# A nanobody against the sulfurtransferase GlpE

The target is the bacterial thiosulfate sulfurtransferase GlpE: MEFLLPSAAHQFLQANANALFVDCRSEMEYLFVGHPAGAIHVAWNDGPDWEINPHFVPSVRKLAGAGGERPVLLICRSGNRSAAAGEALEAAGFRNVYGVLHGFEGDLDAVHHRNAVNGWRFDGLPWEQC

The starting nanobody is: QLQLVESGGGLVQAGGSLRLSCTASGSTYNAGWFRQGPGKEREFVASIDGSGGSTYYADSVKGRFTISRDNAKNTLYLQMNSLKSEDTAVYYCAAEELTDSDIAIFHWGKGTRVTVSS

The site combines a hydrophobic patch (GlpE's Met28, Phe32, Val33 and Trp50) with a basic stretch (Arg77, Arg81 and the loop from His112 to Arg114) and the C-terminal tail around Gln129. All structures and outcomes here are computed predictions, and none comes from an assay. Residues are numbered sequentially along each chain, without an antibody scheme.

## The first binding loop and its neighbours

Step 1 makes the double swap Asn30Arg/Gly32Phe. The binder's Asn30 rests on target Val33, and its Gly32 just grazes target Phe32. The variant is predicted to bind worse than the start, which remains the incumbent. No reliable pose emerges, and neither swap can be blamed alone.

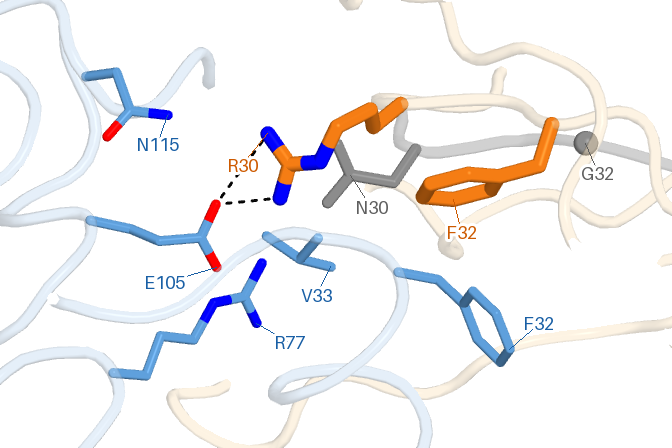
Asn30Arg/Gly32Phe, with old side chains in gray, new ones in orange, and target residues including Phe32, Val33 and Glu105 in blue. Dashes in these pictures mark polar contacts in a single prediction; the text counts only contacts that most of the models share.

Step 2 changes only the glycine beside target Phe32, with Gly32Arg. Predicted affinity falls, and the complex cannot be placed with confidence. There may be too little room here for a long, charged side chain.

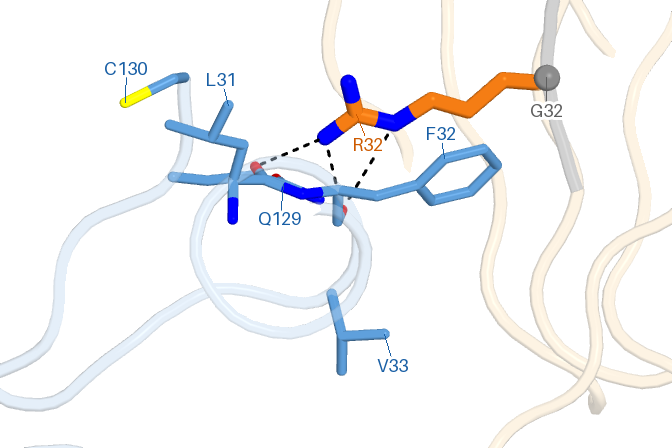
Gly32Arg with target Leu31, Phe32, Val33 and Gln129.

Step 3 is Tyr29Gln. The tyrosine lies against target His113 and Arg114 and hydrogen-bonds to the Arg114 backbone. This design is predicted to bind better and becomes the incumbent. Gln29 only brushes target Arg77, Leu108, His112 and Arg114, but binder Leu98 now meets His112. Losing the ring may let neighbouring residues settle more comfortably.

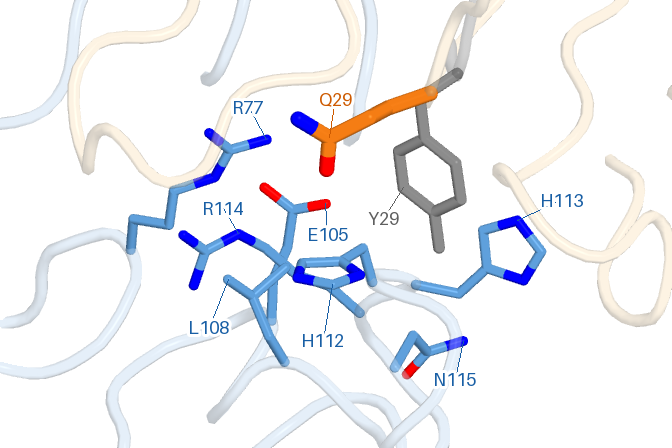
Tyr29Gln with target Arg77, Leu108 and the His112 to Asn115 loop.

## The third binding loop and the framework face

Step 4, Ala104Tyr, enlarges a residue that sits against target Glu29. Predicted affinity falls. The tyrosine reaches target Met28, Glu29 and Trp50, but binder Ile103 loses Trp50, and binder Asp102 trades its salt bridge and backbone hydrogen bond with Arg81 for a salt bridge to Arg114. The ring seems to gain its contacts by displacing its neighbours.

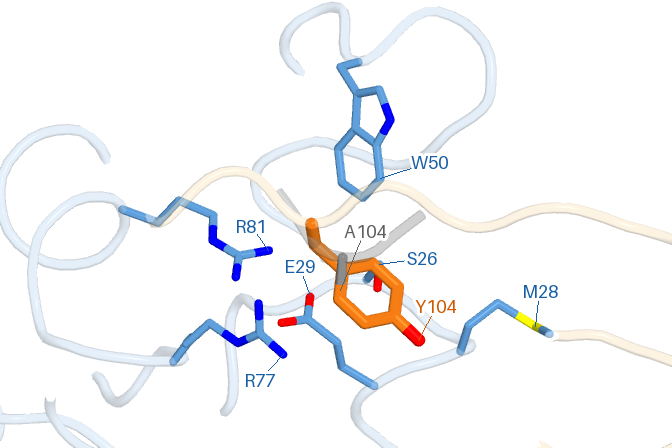
Ala104Tyr with target Met28, Glu29, Trp50 and Arg81.

Step 5 combines Tyr56Phe/Asp100Phe. Tyr56 leans on target Trp127 and Gln129, while Asp100 skims Leu108, His112 and Arg114. Predicted affinity rises, and both swaps are carried forward. Phe56 keeps the same partners, Phe100 packs against target His112, and binder Asp102 gains a salt bridge to Arg114. The new packing is a plausible cause, though this step cannot separate the swaps.

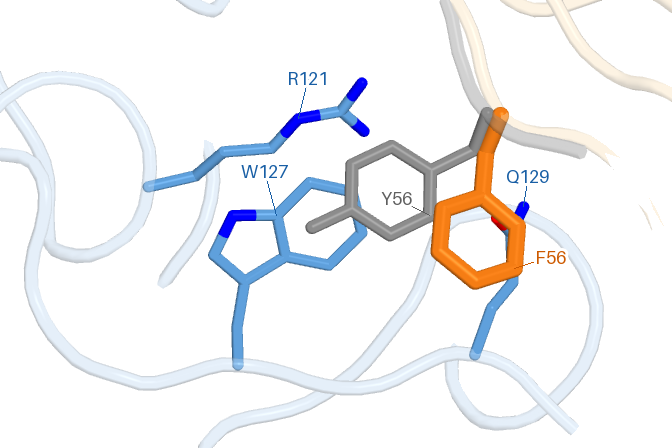
Tyr56Phe with target Arg121, Trp127 and Gln129.

Step 6 tries Gly32Arg on the new incumbent, where the glycine still lightly touches target Phe32. It is predicted to bind far worse, again without a dependable pose. The intervening changes apparently make no room for arginine.

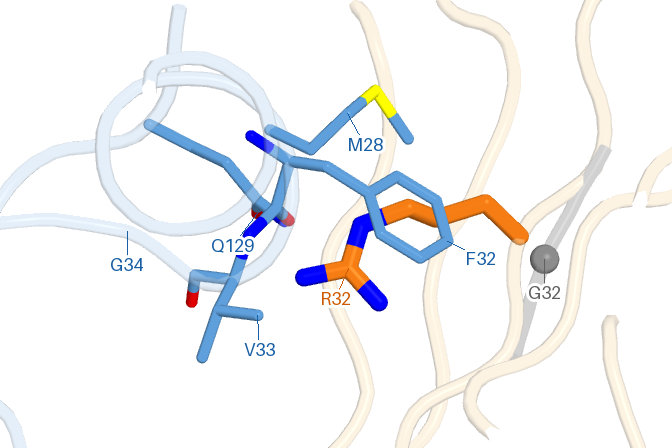
Gly32Arg laid onto the earlier design's pose, with target Met28, Phe32 and Val33.

Step 7, Glu96Phe, replaces a glutamate that forms a salt bridge with target Arg77 but also lies near the like charge of Glu105. Predicted affinity falls sharply, and the pose becomes uncertain. The salt bridge probably outweighs the repulsion, although the ring's bulk could also be at fault.

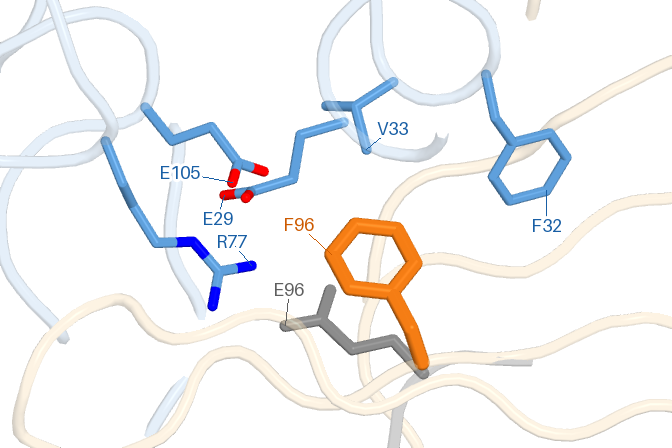
Glu96Phe laid onto the earlier design's pose, with target Val33, Arg77 and Glu105.

Step 8 is Asp102Thr. The aspartate touches target Arg77, hydrogen-bonds to Ser78, makes a backbone hydrogen bond with Arg81 and pairs with the charge of Arg114. The variant is predicted to bind far worse and has no trustworthy pose. Among these arginines, a neutral, branched side chain is presumably a poor substitute for a carboxylate.

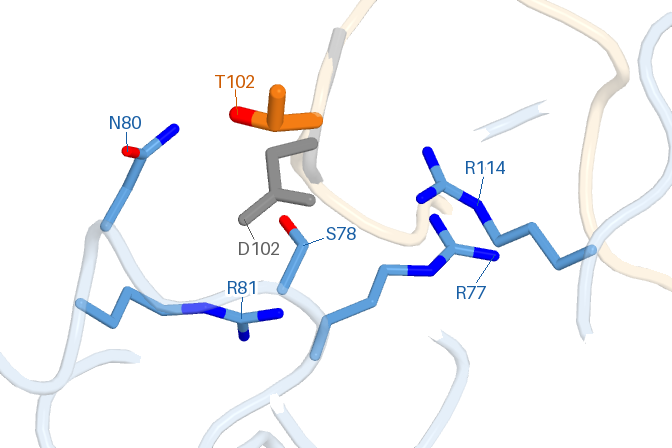
Asp102Thr with target Arg77, Ser78, Arg81 and Arg114.

## The target's C-terminal tail

Step 9, Phe56Ser, removes the ring lying on target Trp127 and Gln129. The design is predicted to bind better and takes over as incumbent. Serine still touches Trp127 and adds a hydrogen bond to Gln129, which suggests that a small polar group suits this edge better than aromatic bulk.

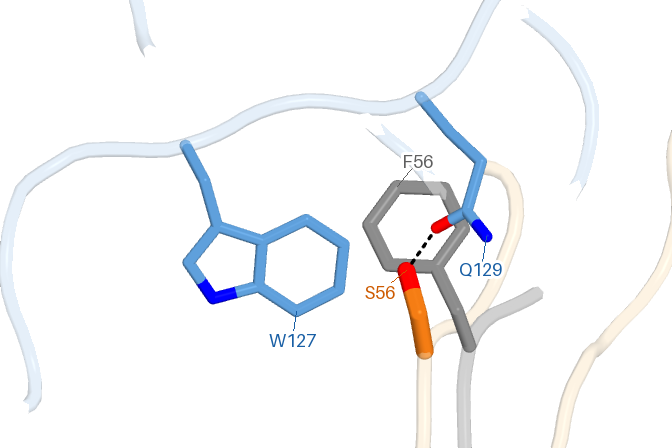
Phe56Ser with target Trp127 and Gln129.

## The histidine loop and the arginines

Step 10, Gln29Tyr, restores the starting residue where glutamine makes glancing contact with target Leu108, His112 and Arg114. Predicted affinity falls steeply. Tyrosine recovers its packing on His113 and Arg114 and its backbone hydrogen bond, while binder Asp49 loses a hydrogen bond to target Asn115. As step 3 suggests, the ring's own contacts may come at a cost to the surrounding fit.

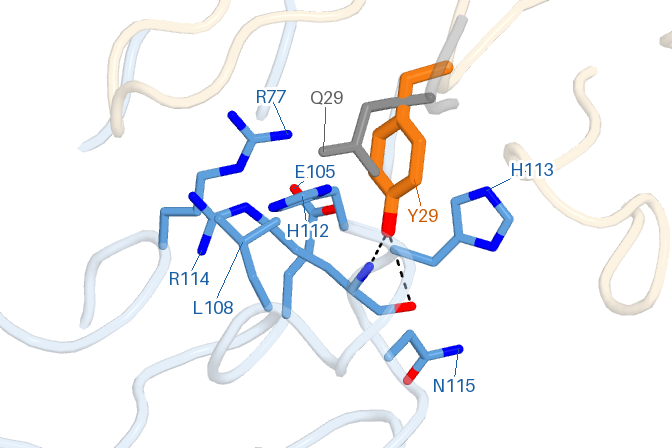
Gln29Tyr with target His112, His113, Arg114 and Asn115.

Step 11 pairs Ser51Asp/Ser101Arg. Ser51 just reaches target His113, and Ser101 makes a backbone hydrogen bond with Arg114. The pair is predicted to bind far worse. Asp51 stays marginal, Arg101 loses the hydrogen bond and only grazes Arg77 and Arg114, and binder Asp102 loses its hold on both. Charge repulsion is a reasonable suspect, but Asp51 may contribute.

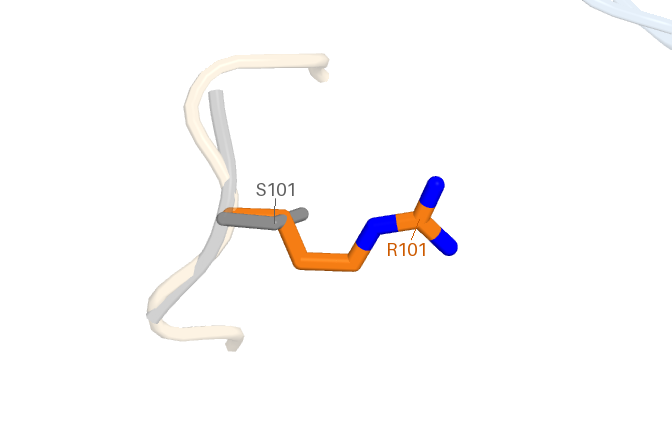
Ser101Arg, with no target residue close enough to be drawn.

Step 12 is Gln29Phe/Gly32Ile. The glutamine brushes target Leu108, His112 and Arg114, and the glycine brushes target Phe32. Predicted affinity falls a long way, leaving no credible pose to inspect. Either swap could be responsible, since larger residues have fared poorly at both positions.

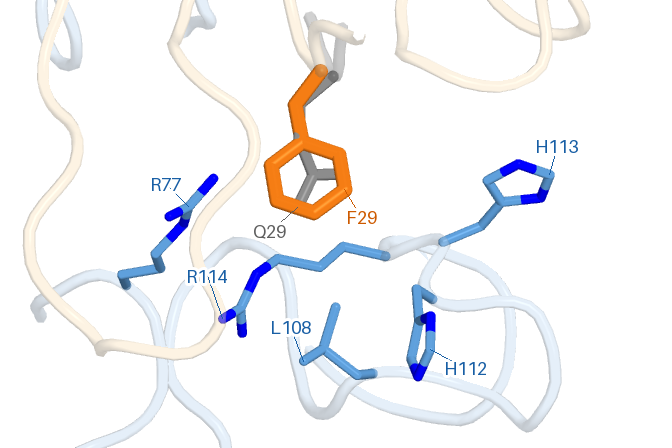
Gln29Phe with target Leu108, His112, His113 and Arg114.

Step 13 makes Leu98Lys/Ser101Ile. Leu98 now has only slight contact with target His112, and Ser101 has its backbone hydrogen bond with Arg114. This variant is predicted to bind far worse. Lys98 settles against His112, but Ile101 gives up the hydrogen bond and hardly reaches Arg77 and Arg114. The cost may lie in extra positive charge, or in a branched hydrophobic residue at a polar spot.

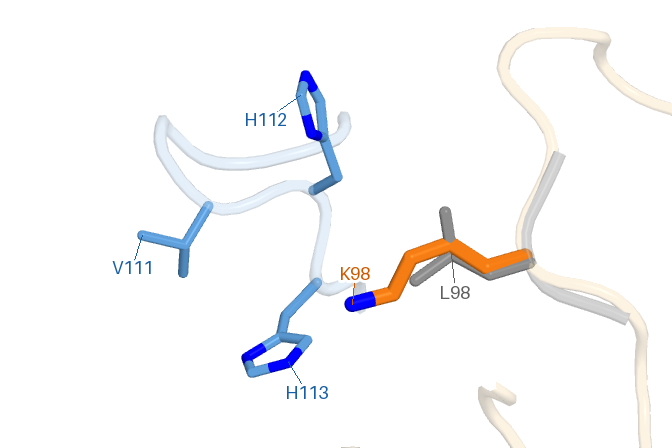
Leu98Lys with target Val111, His112 and His113.

Step 14, Ser101Asp, changes that same serine, bonded to target Arg114, on its own. Predicted affinity rises, and the swap is kept. The backbone hydrogen bond moves to target Arg77, while binder Leu98, Phe100 and Ala104 gain packing on His112, Leu108 and Trp50 respectively. Binder Asp102 loses its Arg77 contact and its hydrogen bonds with Ser78 and Arg81. The loop appears to reseat itself, perhaps helped by added negative charge near the arginines.

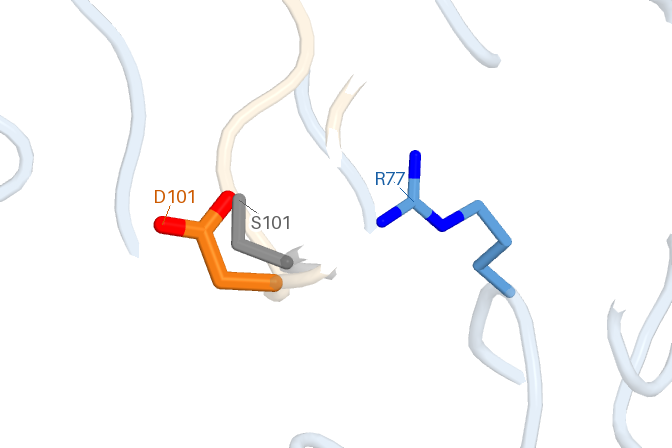
Ser101Asp with target Arg77.

## The hydrophobic patch and the rim

Step 15 combines Ser56Arg/Phe106Leu. Ser56 hydrogen-bonds to target Gln129, and Phe106 spreads across Met28, Glu29, Phe32 and Val33. The design is predicted to bind far worse, and its placement is unreliable. Leucine may underfill the patch, or arginine may crowd the tail; the two effects cannot be told apart.

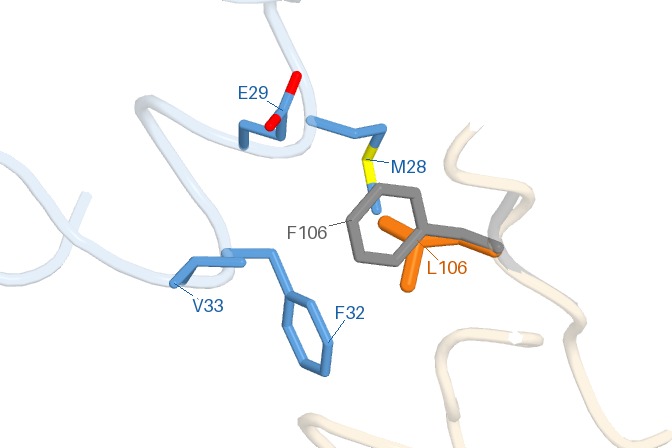
Phe106Leu laid onto the earlier design's pose, with target Met28, Glu29, Phe32 and Val33.

Step 16, Phe100Asp, reverts the ring that rests on target Leu108 and His112. Predicted affinity falls. Aspartate only skims those residues and Arg114. Binder Asp102 regains its bond to Ser78, but Asp101 loses its bond to Arg77, and Ala94 and Ala104 come off target Phe32 and Trp50. This isolates one half of step 5 and suggests that the phenylalanine helps seat the whole loop.

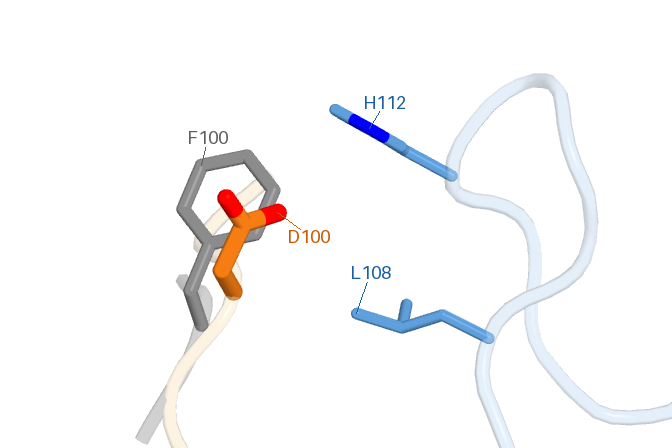
Phe100Asp with target Leu108 and His112.

## The whole interface

The best design is the incumbent from step 14, carrying Tyr29Gln/Tyr56Ser/Asp100Phe/Ser101Asp. It is predicted to bind far better than the start, with a confidently modelled interface.

Its sequence is: QLQLVESGGGLVQAGGSLRLSCTASGSTQNAGWFRQGPGKEREFVASIDGSGGSTSYADSVKGRFTISRDNAKNTLYLQMNSLKSEDTAVYYCAAEELTFDDIAIFHWGKGTRVTVSS

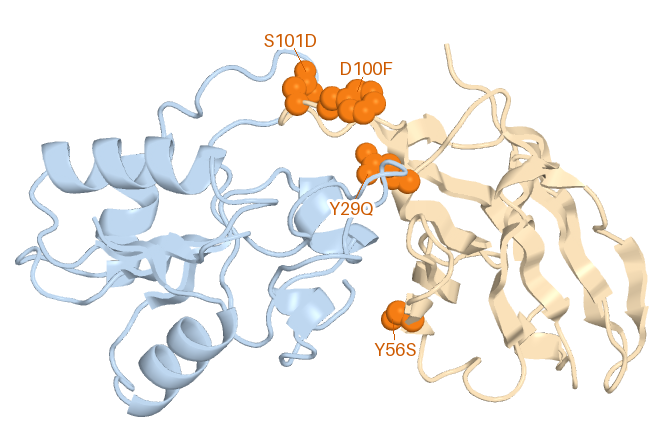
The final complex, with the target in pale blue, the binder in pale orange and side chains that differ from the start as orange spheres.

The predictions favor a binder that covers GlpE's hydrophobic patch with nonpolar side chains and meets its arginines with acids. In the model, binder Phe34, Ile103, Phe106 and Trp108 supply the cover, although none is tested alone. Single swaps support acidic residues at binder positions 96, 101 and 102, and phenylalanine over aspartate at 100, against target Leu108 and His112.

Elsewhere on the binder, the predictions favor modest side chains: glutamine at 29, glycine at 32, alanine at 104, and serine at 56 to hydrogen-bond with target Gln129. They disfavor tyrosine at 29 or 104 and bulk at 32. Every variant that adds arginine or lysine is also predicted to bind worse, though most carry a second swap. A residue that makes more contacts is not necessarily an improvement, so judge each swap by what happens to its neighbours as well.